# Nanobody mutants against ribosomal protein L7ae

The target was the 50S ribosomal protein L7ae from Bacillota.

Target sequence: MQNVESGQNKETAKQTADRSSENKIRAYLGFSLRNKTLTLGTDGIEALKKGVRLLIADETIGATAKKRLIACAAEMKCPLYLYRGNIGVFISRPAVKAAALKDKNLADALEKTVRANEQWKLYSGGEI

Starting nanobody, numbered sequentially: QVQLQESGGGLVQAGDSLRLSCTTSGSDLDDYSMGWFRQAPGEEREFGASILIPGYTKYADSVKGRFTISRDNAKNTVYLQMNSLKAEDTAVYYCAALRLPAIDFEKNDGYWGQGTQVTVSS

Structure prediction before any mutation:
């Protein structure tokens, strides 16, 4: 099956910005996973007592899991961002639908990137 | 494509400090891992320092503690502050960039500047 976007079309400015954003997200999450500052999954995230700097999840994560993540964000006083796709794709673990970043530098870099990206939304119960 | 321009090289005495700059154009600096490499006459280009992603720097053992890499994204510029210079630091210094998510300069061809000469006399 042909990939219409690959090798046959000029990239638009929006497509370039989207690819740049995806590249950065993949780099920051991948690095956080490798240096063991990324906690995966709602159960693992709830087990954390402190040190959560940023929470991310699929927008389509189930309602019960979403409530648990919202409670964790409030407890940790950190932002929660919701992604319109699957966050697990960025780290080649498609079953992953939620993650917590514990490294301040990576969390700050990721938040700056996703704040500017329309595929990501800050959960409205939290303040920017 | 990103273009890199080094500046700030020159002739200094051993023990002096010097700051190199690398200005990027054609792309935003945040899209890249950035590094400084150097090449002395008759030698292979060797790693000096890098900022792989925000908050993560690496240094070659030969420069650790004397050199500091930093970036200013607003100016699209990466700096190499070189302190306590030695004759062994004499080389052409090259700025290099890898488009993220690539961070390993050994495994990926990057973009390279033209180089700036640093000469340290005793």
């Amino acid at each position: 099956m042909q990939n219409v976007e690959s090798g046959q079309n000029k990239e638009t400015a929006k497509q370039t910005a989207d690819r740049s954003s995806e590249n950065k997200i993949r780099a920051y999450l991948g690095f956080s996973l490798r240096n063991k500052t990324l906690t995966l999954g709602t159960d693992g995230i709830e087990a954390l007592k402190k040190g959560v700097r940023l929470l991310i999840a699929d927008e389509t994560i189930g309602a019960t899991a979403k409530k648990r993540l919202i409670a964790c964000a409030a407890e940790m006083k950190c932002p929660l961002y919701l992604y319109r796709g699957n966050i697990g794709v960025f780290i080649s673990r498609p079953a992953v639908k939620a993650a917590a970043l514990k490294d301040k530098n990576l969390a700050d870099a990721l938040e700056k990137t996703v704040r500017a990206n329309e595929q990501w939304k800050l959960y409205s119960g939290g303040e920017i | 494509q990103v273009q890199l321009q080094e500046s700030g090289g020159g002739l200094v005495q051993a023990g002096d400090s010097l700051r190199l700059s690398c200005t990027t154009s054609g792309s935003d600096l945040d899209d890249y891992s950035m590094g400084w490499f150097r090449q002395a006459p008759g030698e292979e280009r060797e790693f000096g320092a890098s900022i792989l992603i925000p908050g993560y720097t690496k240094y070659a053992d030969s420069v650790k503690g004397r050199f500091t890499i930093s970036r200013d994204n607003a100016k699209n510029t990466v700096y190499l502050q070189m302190n306590s210079l030695k004759a062994e630091d004499t080389a052409v210094y090259y700025c290099a960039a890898l488009r993220l998510p690539a961070i390993d300069f050994e495994k990926n061809d990057g973009y390279w500047g033209q180089g700036t000469q640093v000469t340290v006399s005793s």

All structures and effects on binding described here were predicted by computation, not measured.

## Mutant 1: D30->E, R99->E

In the nanobody's CDR1, D30 formed salt bridges with target K24 and K112, while R99 in CDR3 grazed target N23. The predicted effect was neutral, so the starting design remained the incumbent. E30 kept the salt bridges, presumably because it kept the negative charge, and E99 only brushed target R19 and N23. CDR2 packing shifted without net benefit.

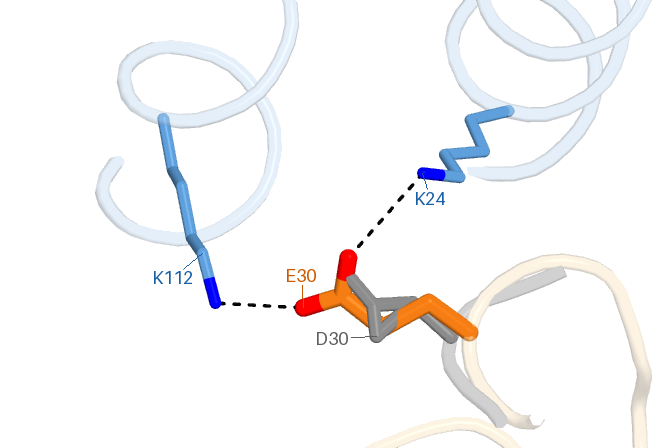
D30->E beside target K24 and K112, with the old side chain gray, the new one orange and target residues blue. Only one of the repeated predictions is pictured each time, with dashes for its possible hydrogen bonds; the text follows the consensus of the predictions, so the two can differ.

## Mutant 2: Y56->R, P101->A

Y56 in CDR2 packed against target F31, D103 and L106 and hydrogen-bonded to N35 and D103. P101 in CDR3 lay against target N23 and A27. The mutant underperformed badly in silico and could not be placed with confidence. Losing the aromatic ring or proline's rigidity could each explain this.

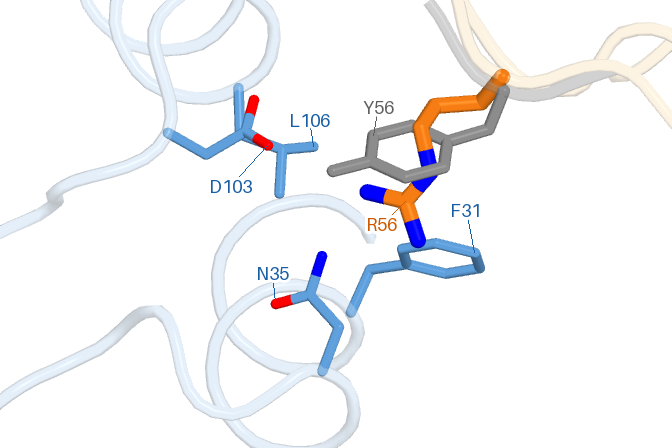
Y56->R, overlaid on the incumbent's pose, with target F31, N35, D103 and L106.

## Mutant 3: P54->V, Y56->M

Both mutations fell in CDR2, where P54 rested on target Y28 and A109, and Y56 reached F31 and its neighbors. The predicted effect was strongly negative, with no reliable pose. Methionine is hydrophobic but lacks tyrosine's hydroxyl, and valine may have loosened the loop.

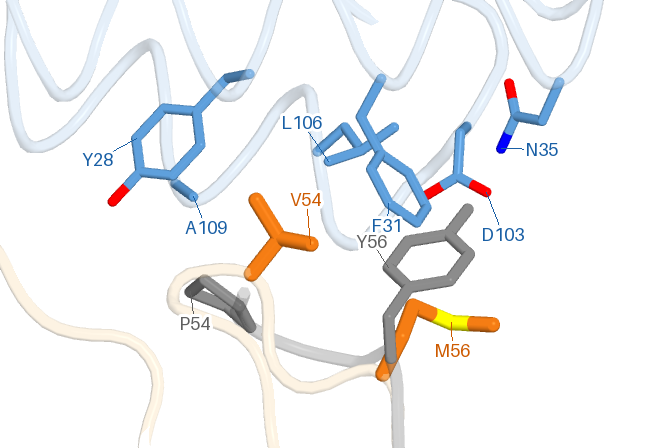
P54->V and Y56->M, overlaid on the incumbent's pose, with target Y28, F31, N35, D103, L106 and A109.

## Mutant 4: D30->Q, L100->D

D30 paired with target K24 and K112. L100 in CDR3 packed against target A27 and hydrogen-bonded through its backbone to N23. This pair underperformed by a wide margin in silico, leaving the binding mode uncertain. Glutamine cannot form salt bridges, and a charge beside A27's methyl group was probably unfavorable.

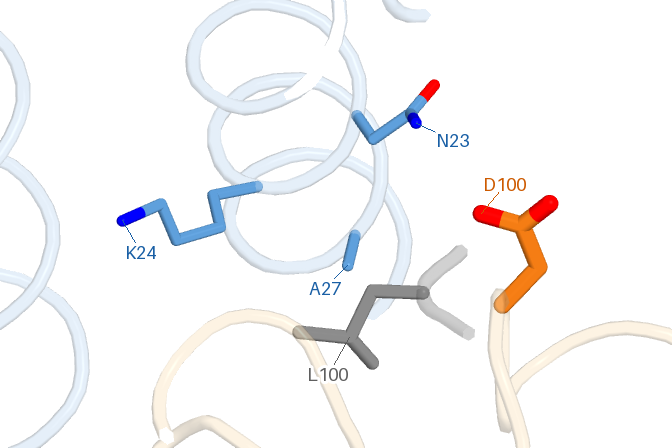
L100->D, overlaid on the incumbent's pose, with target N23, K24 and A27.

## Mutant 5: L52->E, Y56->L

In CDR2, L52 only skimmed target F31, which Y56 packed against. The predicted effect was sharply negative, and no trustworthy complex emerged. Glutamate brought charge toward a hydrophobic patch, and leucine could not supply tyrosine's hydrogen bonds. Either may have mattered.

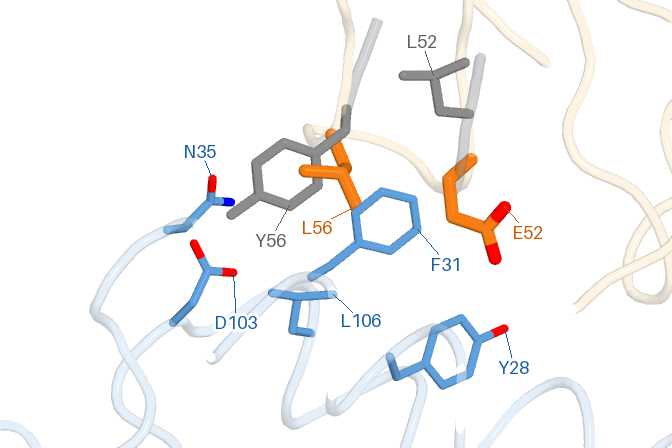
Y56->L and L52->E with target Y28, F31, N35, D103 and L106.

## Mutant 6: I53->V, Y56->K

I53 in CDR2 sat against target Y28, F31 and L106, sharing the latter two with Y56. In silico, the mutant greatly underperformed the incumbent and found no convincing pose. Both mutations plausibly reduced coverage of this patch, and any attraction between lysine and target D103 did not rescue the pair.

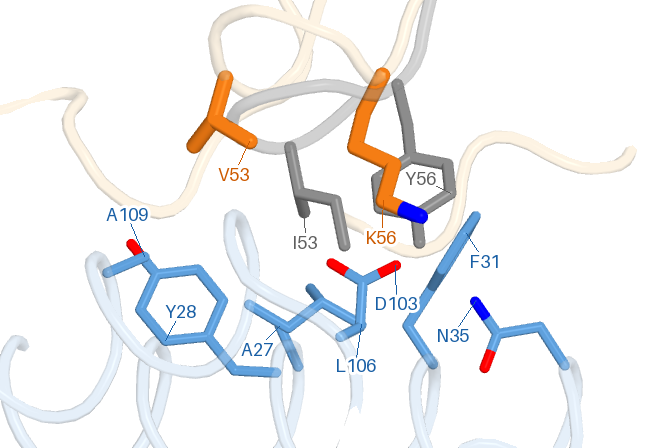
Y56->K and I53->V, overlaid on the incumbent's pose, with target A27, Y28, F31, N35, D103, L106 and A109.

## Mutant 7: P54->L, L100->S

P54 contacted target Y28 and A109, and L100 contacted N23 and A27. The predicted effect was heavily negative, with the nanobody's position unresolved. Serine offers little nonpolar surface, and replacing proline may have altered the CDR2 turn.

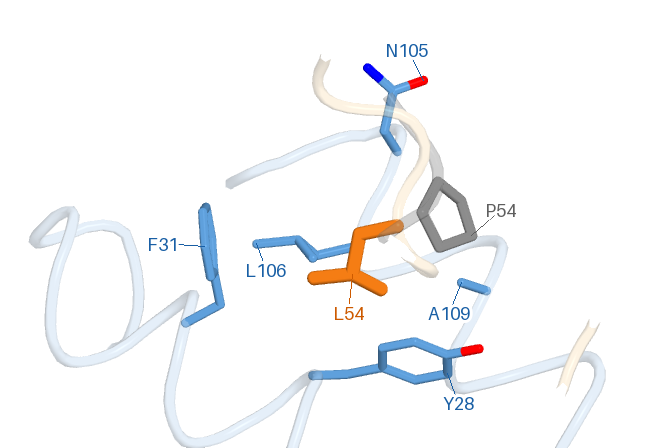
P54->L, overlaid on the incumbent's pose, with target Y28, F31, N105, L106 and A109.

## Mutant 8: D31->W, L100->H

The nanobody's D31, in CDR1, hydrogen-bonded to target S20 and formed a salt bridge with K24. L100 lay on nearby target A27. The mutant underperformed severely in silico and gave no dependable pose. Tryptophan removed a complementary charge, and either new ring may have fitted poorly against the helix.

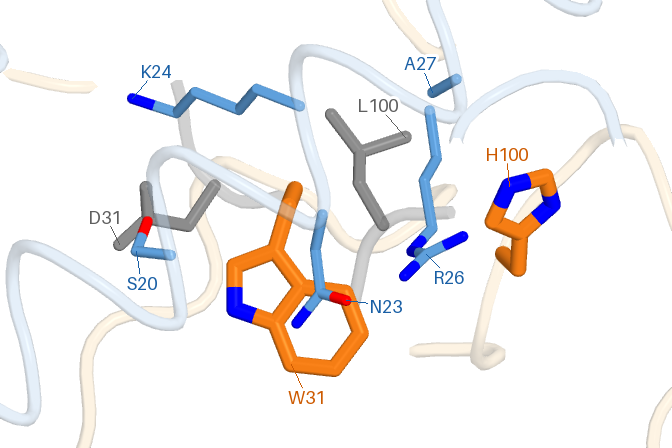
D31->W and L100->H with target S20, N23, K24, R26 and A27.

## Mutant 9: S33->L, D109->S

Neither S33 in CDR1 nor D109 in CDR3 touched the target consistently. The predicted effect was positive, and this mutant became the incumbent, carrying both mutations forward.

L33 now packed against target F31, while S109 still made no steady contact. In CDR2, L52 settled onto target Y28 and F31, I53 gained N105 but left F31, and P54 lost its packing. Better burial of target F31 was a plausible cause, although the mutations were never tested separately.

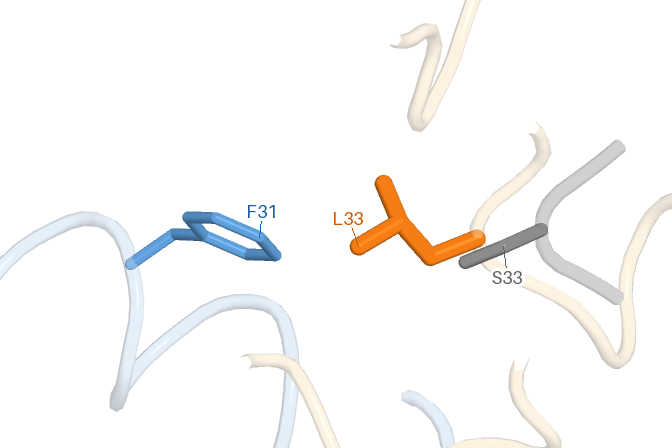
S33->L beside target F31.

## Mutant 10: L52->T, G55->S

L52 now covered target Y28 and F31, and the backbone of G55, also in CDR2, hydrogen-bonded to target N105. Against the new incumbent, the predicted effect was strongly negative. T52 retained only F31, S55 merely grazed N105, and I53 came away from target N105, L106 and A109. The smaller, more polar threonine may have left the loop poorly supported.

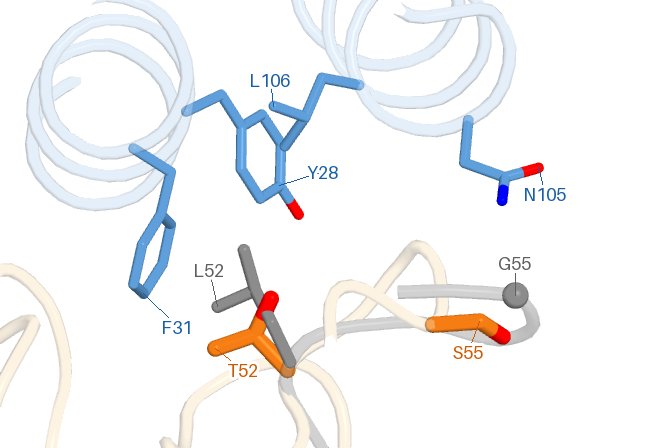
L52->T and G55->S with target Y28, F31, N105 and L106.

## Mutant 11: P101->H, I103->R

In the incumbent's CDR3, P101 lay against target N23 and R26, and I103 against A27, F31 and R34. The mutant underperformed drastically in silico, without a credible pose. Arginine may have been repelled by target R34, and histidine gave up proline's backbone constraint.

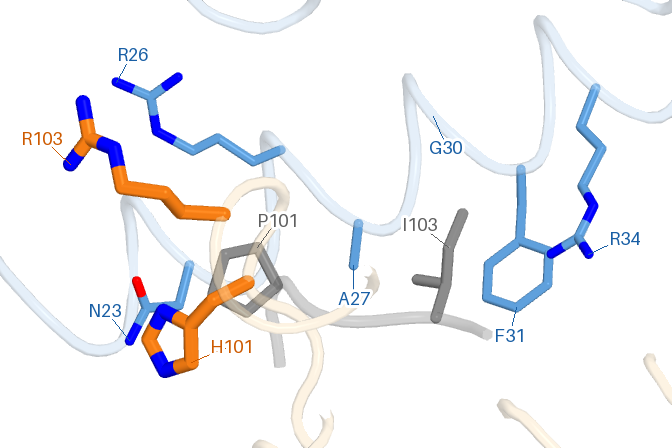
I103->R and P101->H, overlaid on the incumbent's pose, with target N23, R26, A27, G30, F31 and R34.

## Mutant 12: G55->D, P101->Q

G55 hydrogen-bonded to target N105 through its backbone, and P101 packed against N23 and R26. A large negative effect was predicted, and the complex could not be modelled confidently. A more flexible CDR3 or the added charge in CDR2 might have been responsible.

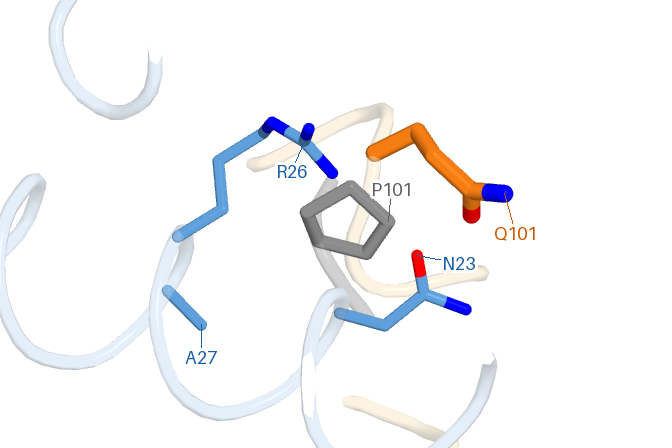
P101->Q with target N23, R26 and A27.

## Mutant 13: L33->I, L52->V

Both leucines packed against target F31, and L52 also reached Y28. The mutant underperformed in silico. I33 and V52 still touched F31, but position 52 lost target Y28, as it had with threonine, and the bond from G55 to target N105 disappeared. Valine was probably too short to span both rings.

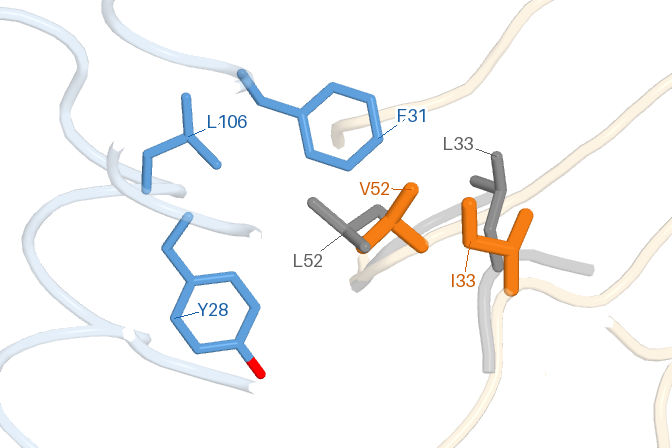
L52->V and L33->I with target Y28, F31 and L106.

## Mutant 14: D30->P, Y56->D

In this incumbent, D30 only brushed target K24, whereas Y56 packed against F31, D103 and L106 and hydrogen-bonded to N35. The predicted effect was deeply negative, with no reliable placement. Aspartate removed the ring and put like charge near target D103, a likely penalty, though proline may also have distorted CDR1.

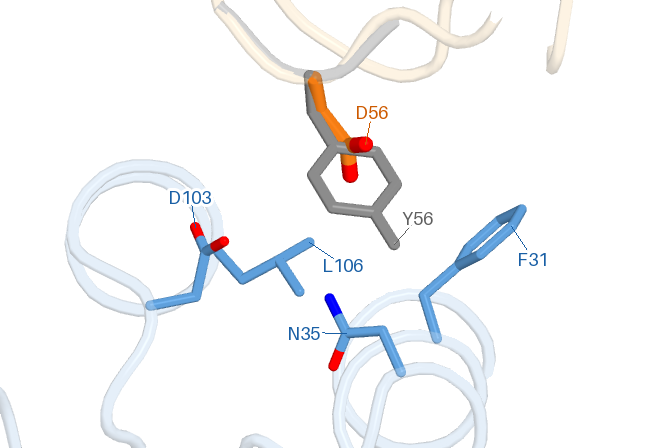
Y56->D, overlaid on the incumbent's pose, with target F31, N35, D103 and L106.

## Mutant 15: P101->G, I103->F

P101 rested on target N23 and R26, and I103 on A27, F31 and R34. This combination underperformed by far in silico and yielded no well-defined complex. Glycine may have freed the loop too much, or phenylalanine may have been too bulky.

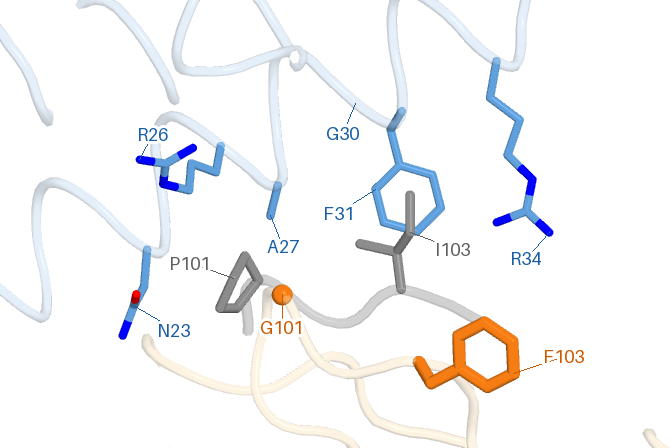
I103->F and P101->G, overlaid on the incumbent's pose, with target N23, R26, A27, G30, F31 and R34.

## Mutant 16: L52->I, G55->N

L52 spanned target Y28 and F31, and G55 made its backbone bond to N105. The mutant outperformed the incumbent by a wide margin in silico and replaced it, keeping both mutations.

I52 and N55 touched the same target residues as their predecessors, so their contacts did not explain the gain. Isoleucine may have fitted the rings more snugly, or asparagine, which tolerates many glycine-like backbone angles, may have steadied the turn.

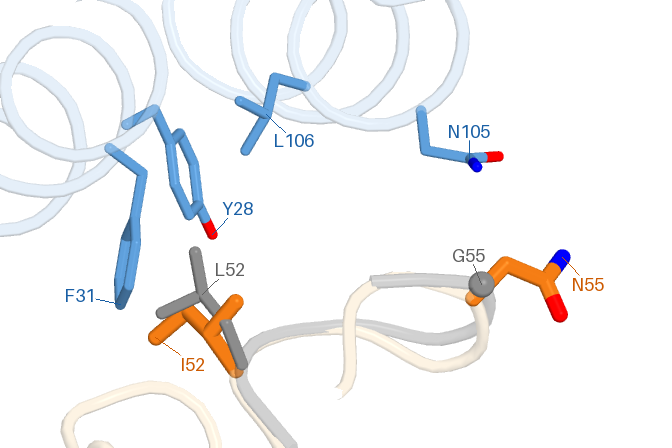
L52->I and G55->N with target Y28, F31, N105 and L106.

## Mutant 17: P101->G, I103->F

The pair from mutant 15 was applied to the new incumbent. Here P101 still lay on target N23 and R26, while I103 packed against A27, G30, F31 and R34, with a backbone hydrogen bond to R34. The predicted effect was again strongly negative, and the pose uncertain. The revised CDR2 apparently could not offset these CDR3 mutations.

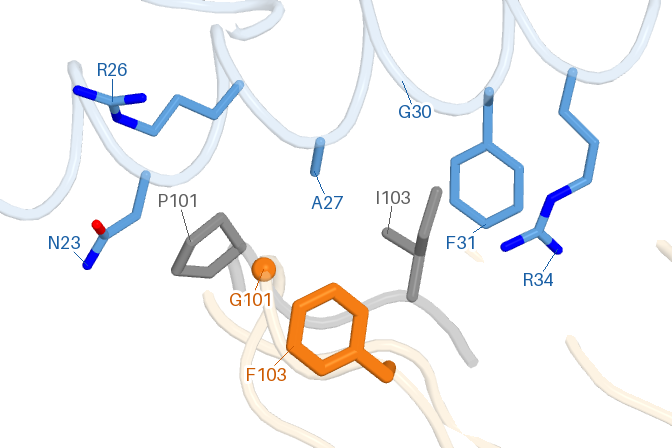
I103->F and P101->G, overlaid on the incumbent's pose, with target N23, R26, A27, G30, F31 and R34.

## Mutant 18: N55->G, I103->T

N55 held the backbone bond to target N105, and I103 covered the target helix from A27 to R34. The mutant underperformed greatly in silico. G55 hardly reached N105, T103 hydrogen-bonded to R34 but lost isoleucine's packing, and L33 slipped off target F31. Lost hydrophobic contact probably contributed, but the return to glycine could also have mattered.

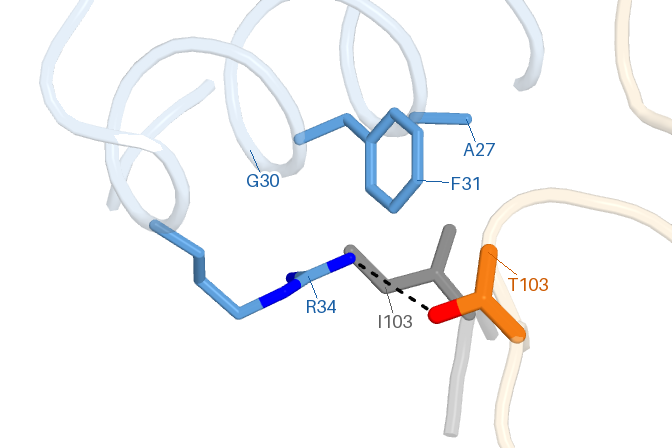
I103->T with target A27, G30, F31 and R34.

## The best design

Mutant 16 was the best overall, carrying S33->L, L52->I, G55->N and D109->S. It far outperformed the starting design in silico, with a confidently predicted interface.

Final sequence: QVQLQESGGGLVQAGDSLRLSCTTSGSDLDDYLMGWFRQAPGEEREFGASIIIPNYTKYADSVKGRFTISRDNAKNTVYLQMNSLKAEDTAVYYCAALRLPAIDFEKNSGYWGQGTQVTVSS

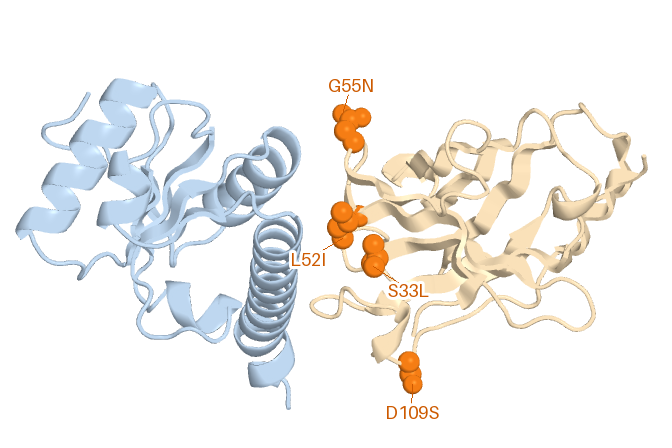
The final complex, with the target pale blue, the nanobody pale orange and side chains that differ from the start as orange spheres.

## What the target wants from a binder

The predictions favored aliphatic side chains around target Y28 and F31: leucine at nanobody position 33 and isoleucine at 52 and 103. I53 extended this cover to target L106 and A109, while L100 and P101 lay along the helix around target N23 and A27. Y56 combined ring packing with a hydrogen bond to target N35. Other polar anchors were nanobody D31 to target S20, and the backbones of N55, L100 and I103 to target N105, N23 and R34, respectively.

The predictions argued against shorter or polar residues at 52, polar or bulky ones at 100 and 103, and replacing P54, Y56 or P101. Glutamate at peripheral positions 30 and 99 was tolerated. Because every mutant changed two residues, these preferences remained inferences from pairs.